# Design review: a nanobody against a Nocardia puris cold shock protein

Target, a CspA family cold shock protein from Nocardia puris: MQAEHTLTPDTEERCGVVVWFNAETGWGIVEDGDLRAIVRRDGLDLTRLRRGTTLQTGQRIAFRVRLRGSDFEAHAVADPDRRQSE

Starting nanobody (VHH): QVQLQESGGGLVQPGGSLRLSCAASGLPFDYFGMGWFRQAPGKEREFVAMISSSGGSTDYADSVKGRFTISRDNGKNTVYLQMDSLKPEDTAVYYCAAGPLLRGGVRDEDTYPSWGQGTQVTVSS

Predicted complex (target, then binder):
Amino acid sequence: MQAEHTLTPDTEERCGVVVWFNAETGWGIVEDGDLRAIVRRDGLDLTRLRRGTTLQTGQRIAFRVRLRGSDFEAHAVADPDRRQSE
Amino acid sequence: QVQLQESGGGLVQPGGSLRLSCAASGLPFDYFGMGWFRQAPGKEREFVAMISSSGGSTDYADSVKGRFTISRDNGKNTVYLQMDSLKPEDTAVYYCAAGPLLRGGVRDEDTYPSWGQGTQVTVSS
């Protein structure tokens, strides 16, 4: 069964921190308060990140979340100060 | 690097007990859900038990429910599987698995990116 079913809360950009990221597998964990989310390398917005394709523990980030199965997954991950006001 | 090391396997008679341990390193253990899977000769690997990162949610395969108990000690970065009332059908290699976040009811091994090498459990007369 490959049907996607989504009731996405994906309307608000959040700010949080990287808990852990494994550069070999491309998976990690980010959090904002009590919210925890999985992050994968393909969820990084490379146009809005200064540090390339990896994340570091403690790095502050902006991100959006969606449900993927029973877990939140982060996407559109960016540096928080890369928001464009222009 | 993430390492998961199982121990506690061995040979036991039917009706006996074993306790498996899995020590984890290289990960922030209290952010990880932990699972046990097993693979009998000639069969596909199957889910046995899981425990959420907080320890507040557990799940068990129907075949082991009431006989096996999963637990964790976050102070030792270790997950345990207490196996009671063992049967010959429980003979398998038992694998510890870790996933970055798990919410209750997750049995799919694709959600566990990290795995141990396995420990053999043999239940025989």

The site lay mostly on the target's strands, where Val19, Trp20, Trp27, Ile29, Ala37 and Ile38 formed a hydrophobic surface among the charged Glu31, Arg36 and Arg40. A loop added Ser70 and Asp71.

From the binder's CDR1, Pro28 and Phe32 lay against target Trp20, as did framework Val2, while Tyr31 hydrogen-bonded to target Glu31. From CDR3, Pro100 and Pro113 met target Trp27, Leu101 covered target residues 36 to 38, and Arg103 reached the loop. Numbering runs sequentially along each chain and follows no antibody scheme.

All structures here were modeled, so every binding effect is a prediction and not a measurement. Each trial was built on and compared with the incumbent, the best design up to that point.

## CDR3 and its CDR1 neighbors

Trial 1 changed binder leucine 102 to lysine and aspartate 110 to methionine. The variant's predicted grip on the target loosened sharply. Leu102 had only grazed target Asp71, and Asp110 had only grazed target Trp27, yet the variant could not be placed on the target with confidence. Such light contacts did not explain the loss, and the starting design stayed.

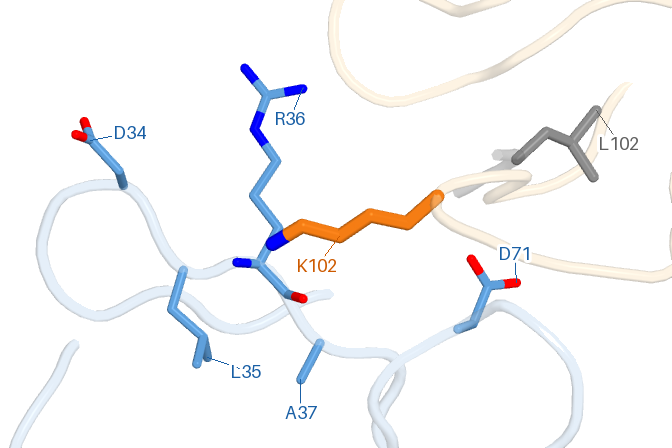
Leucine 102 to lysine, overlaid on the earlier pose near target Arg36, Ala37 and Asp71, with the old side chain gray, the new one orange and target residues blue. Only one of the repeated predictions is pictured each time, with dashes for its possible hydrogen bonds; the text counts only contacts that most of the models share.

Trial 2 changed binder tyrosine 31 to tryptophan and arginine 103 to leucine. What this did to modeled binding was weaken it greatly, and the pair was dropped. Tyr31 had rested on target Val19, Ile29, Glu31 and Arg36. Arg103 had formed a salt bridge with target Asp71 and a hydrogen bond to the backbone of target Arg36. No reliable pose remained. Tryptophan lacks tyrosine's hydroxyl and leucine has no charge, so either change could have removed a polar anchor.

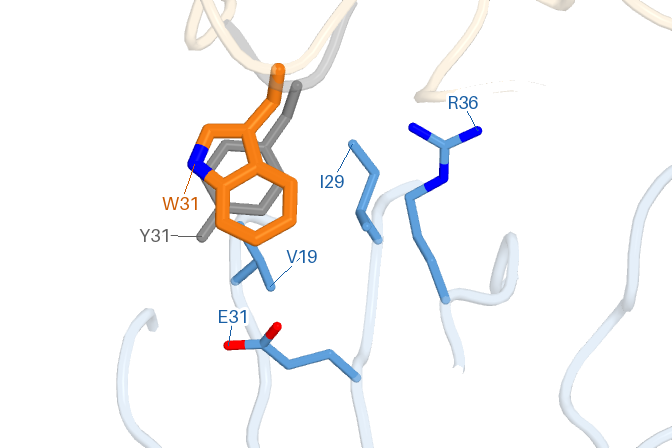
Tyrosine 31 to tryptophan, with target Val19, Ile29, Glu31 and Arg36.

Trial 3 changed binder proline 100 to glutamate and proline 113 to serine. In the prediction, the pair seemed to help binding. Glu100 kept the proline's contacts with target Trp27 and Ile29 and added Trp20, while Ser113 still lay against Trp27. Glutamate's methylene groups may have reached farther across the aromatic surface, or losing two prolines may have let CDR3 settle more easily. Both changes went into the new incumbent.

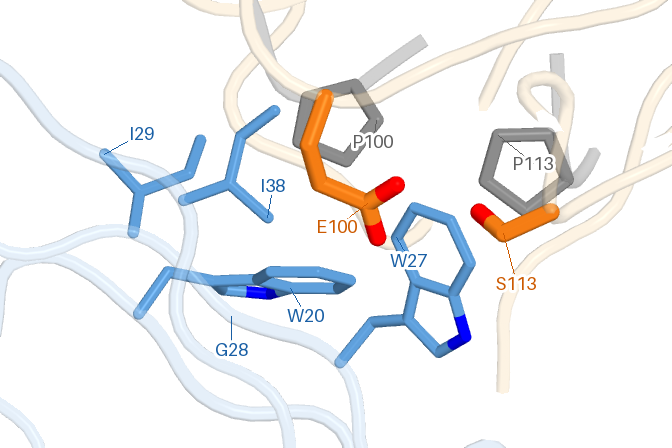
Proline 100 to glutamate and proline 113 to serine, with target Trp20, Trp27 and Ile29.

Trial 4 changed binder glycine 104 to valine and serine 113 back to proline. According to the prediction, this variant bound far worse than the incumbent, which was kept. Gly104 had brushed target Ser70 and Ser113 had met target Trp27, but the variant had no dependable placement. Because the starting design had accommodated Pro113, suspicion fell more on valine, whose branched side chain restricts the backbone. The trial did not separate the two.

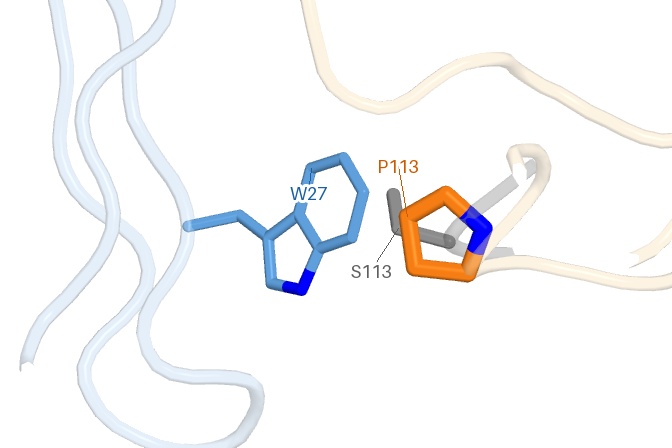
Serine 113 to proline, overlaid on the earlier pose beside target Trp27.

Trial 5 changed binder aspartate 30 to lysine and leucine 101 to tryptophan. Binding was expected to be much weaker than the incumbent's, and neither change was kept. Leu101 had fitted against target Ile29, Arg36, Ala37 and Ile38, whereas Asp30 had scarcely reached target Arg36. No convincing complex emerged. Tryptophan may have been too large for the space leucine then occupied, and lysine may have been repelled by the arginine.

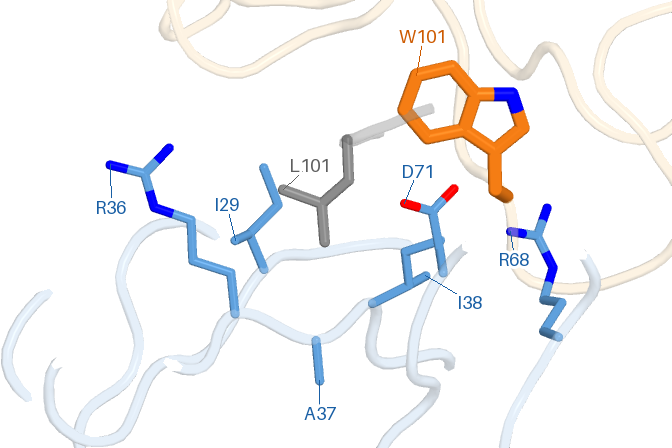
Leucine 101 to tryptophan, overlaid on the earlier pose among target Ile29, Arg36, Ala37 and Ile38.

## CDR1 and the target's tryptophans

Trial 6 changed binder phenylalanine 32 to isoleucine and serine 53 to glycine. The prediction classed the pair as affinity-enhancing, and this variant became the incumbent. Ile32 retained the contacts with target Trp20 and Ile29 and added Trp27. Position 53, in CDR2, had no persistent target contact before or after.

The interface also shifted elsewhere. Binder Leu102 gained packing against target Ile29, Arg36 and Ala37, while binder Val2 left target Trp20 and binder Glu100 left both Trp20 and Ile29. A smaller hydrophobic residue at 32 may have let the loops reseat, although an indirect contribution from Gly53 could not be excluded.

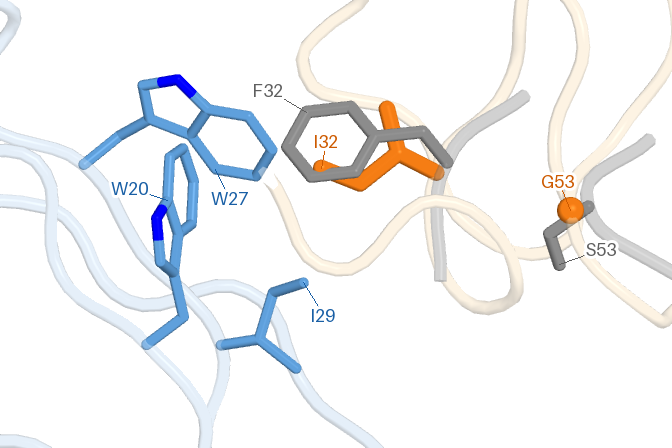
Phenylalanine 32 to isoleucine and serine 53 to glycine, with target Trp20, Trp27 and Ile29.

Trial 7 changed binder proline 28 to valine and threonine 111 to isoleucine. The modeled grip loosened greatly, so the incumbent stood. Pro28 had sat against target Val19 and Trp20, Thr111 had made no lasting contact, and the variant found no trustworthy pose. Since valine is also hydrophobic, proline may have mattered for its ring shape or its hold on the CDR1 backbone. Ile111 could also have disturbed CDR3.

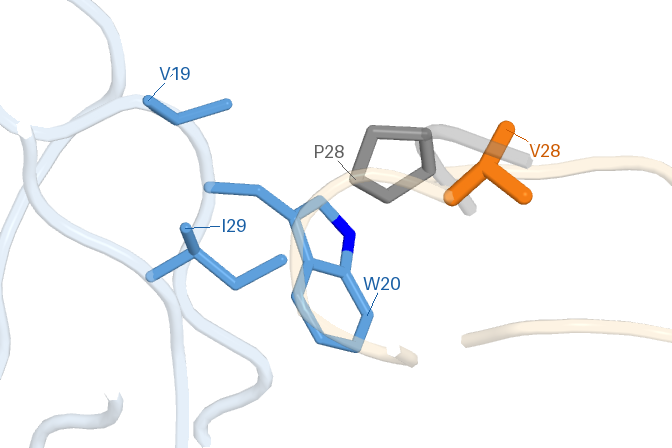
Proline 28 to valine, overlaid on the earlier pose near target Val19, Trp20 and Ile29.

Trial 8 changed binder proline 28 to phenylalanine and tyrosine 31 to serine. The effect on predicted binding was to weaken it severely, and both were discarded. Pro28 had touched target Val19 and Trp20, while Tyr31 had spanned target Val19, Ile29 and Arg36 and bonded to Glu31. The variant's position was uncertain. Serine keeps a hydroxyl but was probably too short to do the same work, and phenylalanine may have crowded Trp20.

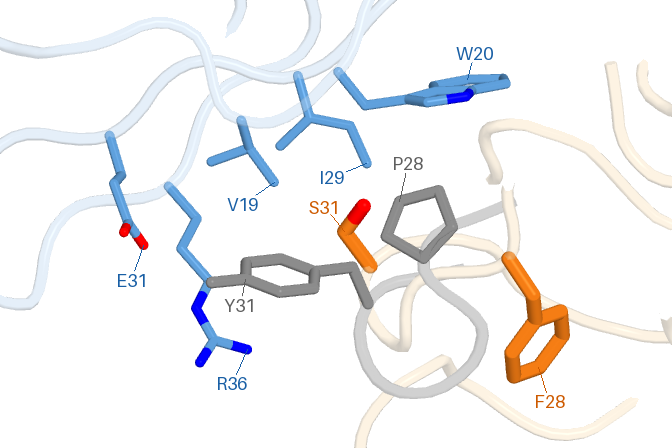
Tyrosine 31 to serine and proline 28 to phenylalanine, overlaid on the earlier pose with target Val19, Trp20, Ile29, Glu31 and Arg36.

## The Arg36 strand and the Asp71 loop

Trial 9 changed binder tyrosine 31 to glutamate and leucine 102 to methionine. The pair seemed to hurt computed binding badly and was not carried forward. In the incumbent, Leu102 nestled against target Ile29, Arg36, Ala37 and Ile38, with a backbone hydrogen bond to target Asp71. The variant gave no credible pose. Its new glutamate would have put a negative charge near the target's own Glu31, where tyrosine had made a hydrogen bond, and flexible methionine may have fitted less snugly than leucine.

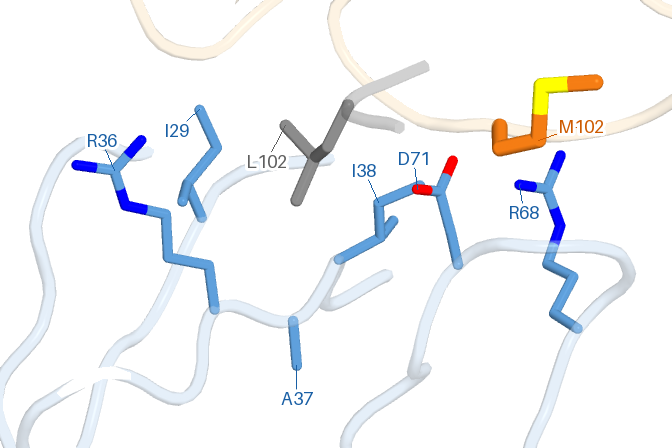
Leucine 102 to methionine, overlaid on the earlier pose with target Ile29, Arg36, Ala37, Ile38 and Asp71.

Trial 10 changed binder leucine 102 to asparagine and glycine 104 to glutamine. The variant was predicted to bind far worse than the incumbent and was set aside. Both original residues had made backbone hydrogen bonds to target Asp71, and no clear binding mode survived their replacement. Asparagine is close to leucine in size but polar, a likely mismatch for target Ile29 and Ile38. Glutamine may also have disfavored a backbone shape that glycine allowed.

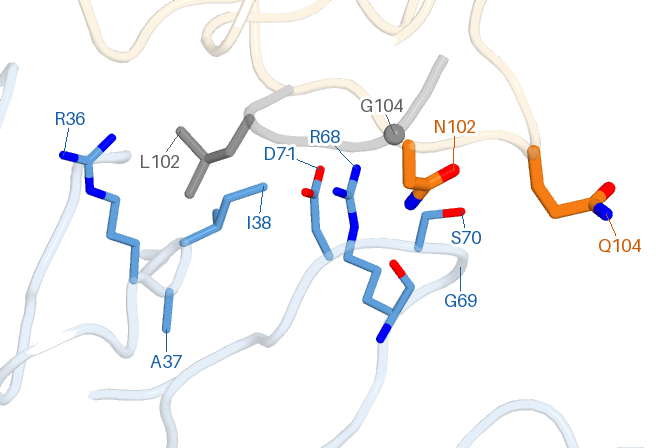
Leucine 102 to asparagine and glycine 104 to glutamine, overlaid on the earlier pose with target Arg36, Ile38, Ser70 and Asp71.

Trial 11 changed binder aspartate 30 to asparagine and leucine 101 to phenylalanine. Binding was expected to be stronger than the incumbent's, and both changes were adopted. Asn30, like the aspartate, only skimmed target Arg36. Leu101 had by then become peripheral, lightly touching target Trp27, Ile38 and Asp71, and Phe101 merely brushed Trp27 and Asp71. Elsewhere, binder Tyr31 gained packing against target Glu31, and binder Gly104 lost its backbone bond to target Asp71.

These small shifts did not clearly explain the gain. Position 101 may, however, have had more room for a ring than it did in trial 5.

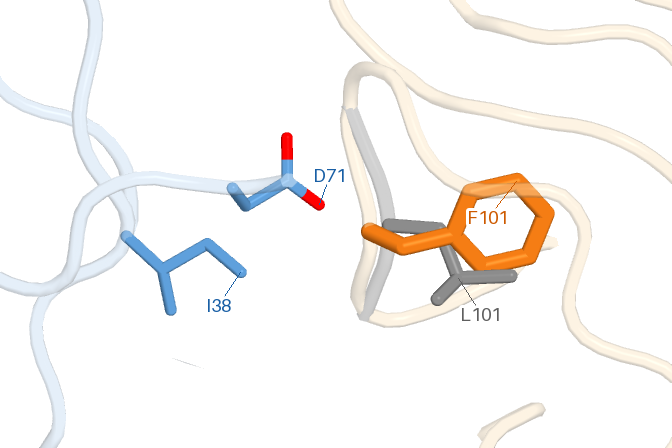
Leucine 101 to phenylalanine, with target Ile38 and Asp71.

Trial 12 changed binder glutamate 100 to asparagine and phenylalanine 101 to threonine. The pair was classed as strongly affinity-reducing in the prediction, leaving the incumbent in place. Glu100 had lain against target Trp27 and formed a salt bridge with target Arg40, while Phe101 had made only glancing contacts. The variant could not be positioned reliably. Losing the salt bridge to a shorter, neutral side chain was a plausible cause, though threonine might also have altered the loop.

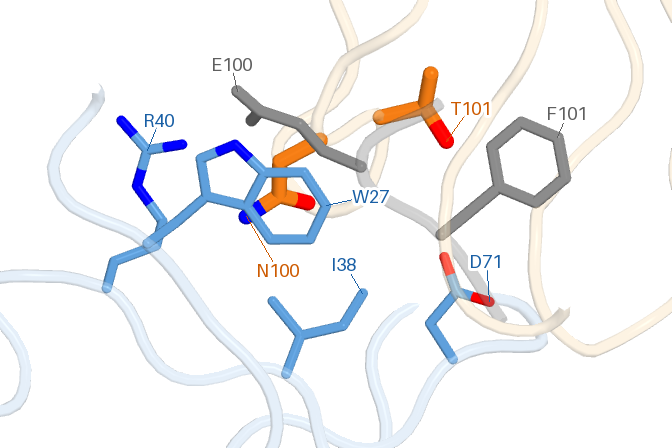
Glutamate 100 to asparagine and phenylalanine 101 to threonine, with target Trp27, Ile38, Arg40 and Asp71.

## CDR1 over target Val19 and Glu31

Trial 13 changed binder tyrosine 31 to leucine and glycine 99 to isoleucine. The predicted grip slackened markedly, and the incumbent remained. Tyr31 had covered target Val19, Ile29, Glu31 and Arg36, whereas Gly99 had hardly met target Trp27. No well-defined complex resulted. Leucine could not supply the hydrogen bond to target Glu31, and isoleucine added bulk where there may have been little room.

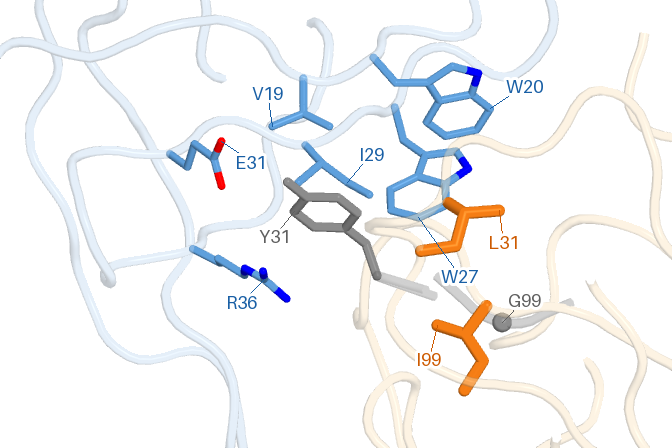
Tyrosine 31 to leucine and glycine 99 to isoleucine, overlaid on the earlier pose with target Val19, Trp27, Ile29 and Glu31.

Trial 14 changed binder leucine 27 to aspartate and tyrosine 31 to leucine. Together they weakened modeled binding by a wide margin and were rejected. Leu27 had leaned on target Trp20, a contact probably ill suited to a small charged residue, and the variant again lacked a dependable pose. A second loss with Leu31, beside a different partner, pointed toward the missing tyrosine without isolating it.

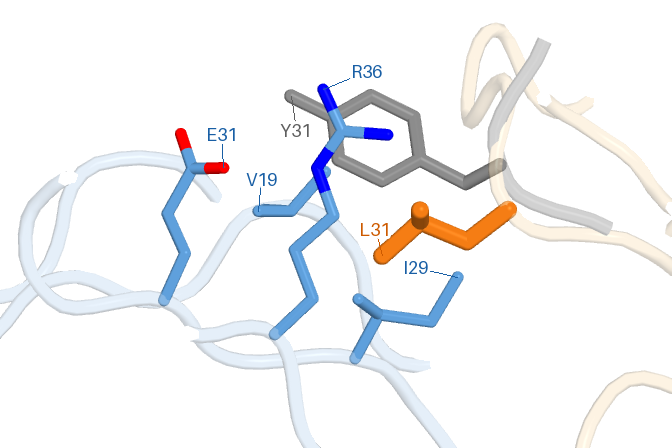
Tyrosine 31 to leucine, overlaid on the earlier pose with target Val19, Ile29, Glu31 and Arg36.

Trial 15 changed binder proline 28 to tyrosine and tyrosine 31 to aspartate. These appeared to harm predicted binding greatly, and neither was retained. The two original residues had jointly covered target Val19, with Pro28 also on Trp20, and the variant had no secure placement. Aspartate removed the ring and would have faced a like charge in target Glu31. A tyrosine at 28 evidently did not compensate.

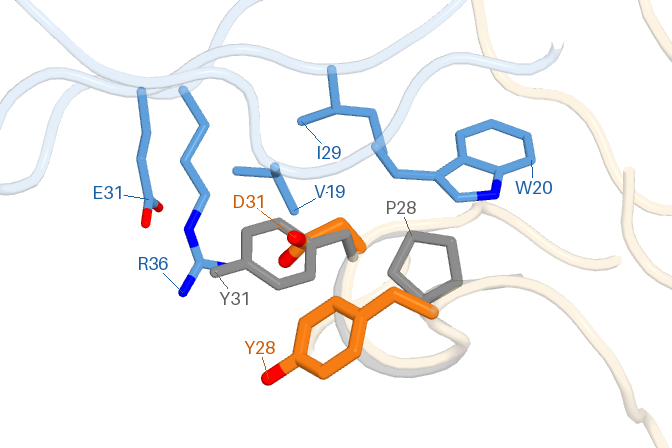
Tyrosine 31 to aspartate and proline 28 to tyrosine, overlaid on the earlier pose with target Val19, Trp20, Glu31 and Arg36.

Trial 16 changed binder proline 28 to tyrosine and tyrosine 31 to methionine. According to the prediction, the variant bound far worse than the incumbent, which stayed. The same contacts were at stake as in trial 15, and the pose was again unresolved. Methionine is neutral, so charge repulsion could not account for both losses. The missing ring and hydroxyl at 31, the replacement of Pro28, or both were likelier causes.

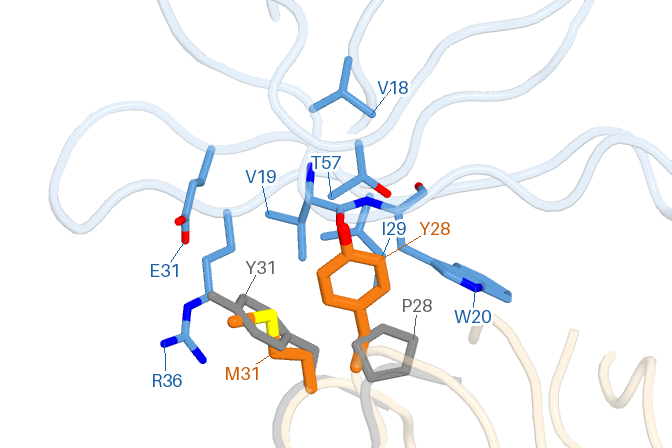
Tyrosine 31 to methionine and proline 28 to tyrosine, overlaid on the earlier pose with target Val19, Trp20, Ile29 and Glu31.

## The whole interface

The best design overall came from trial 11: QVQLQESGGGLVQPGGSLRLSCAASGLPFNYIGMGWFRQAPGKEREFVAMISGSGGSTDYADSVKGRFTISRDNGKNTVYLQMDSLKPEDTAVYYCAAGEFLRGGVRDEDTYSSWGQGTQVTVSS

It carried Asn30, Ile32, Gly53, Glu100, Phe101 and Ser113 in place of the starting residues. It was predicted to bind far better than the starting design, with moderate confidence in the modeled interface.

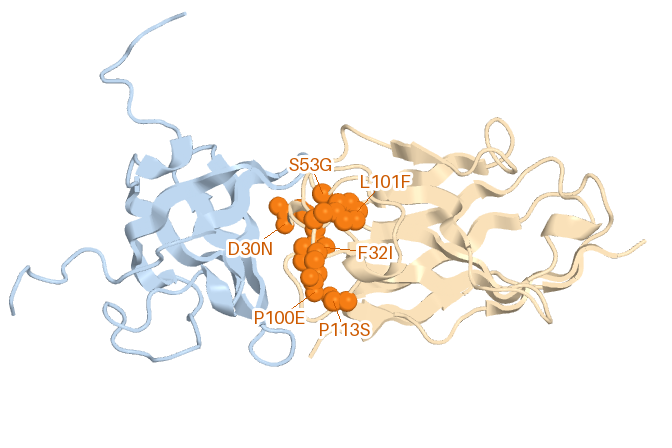
The whole final complex, with the target pale blue, the binder pale orange and side chains that differ from the start shown as orange spheres.

The predictions favored a binder that covered the target's hydrophobic strands and met the charged residues around them. In CDR1, that meant hydrophobic Leu27 and rigid Pro28 at target Trp20, supported by a backbone hydrogen bond from Gly26, and compact Ile32 across target Trp20, Trp27 and Ile29. Binder Tyr31 supplied both a ring for target Val19, Ile29 and Arg36 and a hydrogen bond to target Glu31.

In CDR3, they favored acidic Glu100 reaching target Trp27 and Arg40, and branched, hydrophobic Leu102 against target Ile29 and residues 36 to 38. Binder Leu102 and Arg103 made backbone hydrogen bonds to target Asp71, and Arg103 also bonded to the backbone of target Ser70.

Because every change came paired with another, preferences at single positions remained inferences. On that footing, the predictions argued against replacing binder Pro28, Tyr31 or Leu102, putting an acidic residue at 27, removing the charge of Glu100 or Arg103, or adding bulk at Gly99 or Gly104.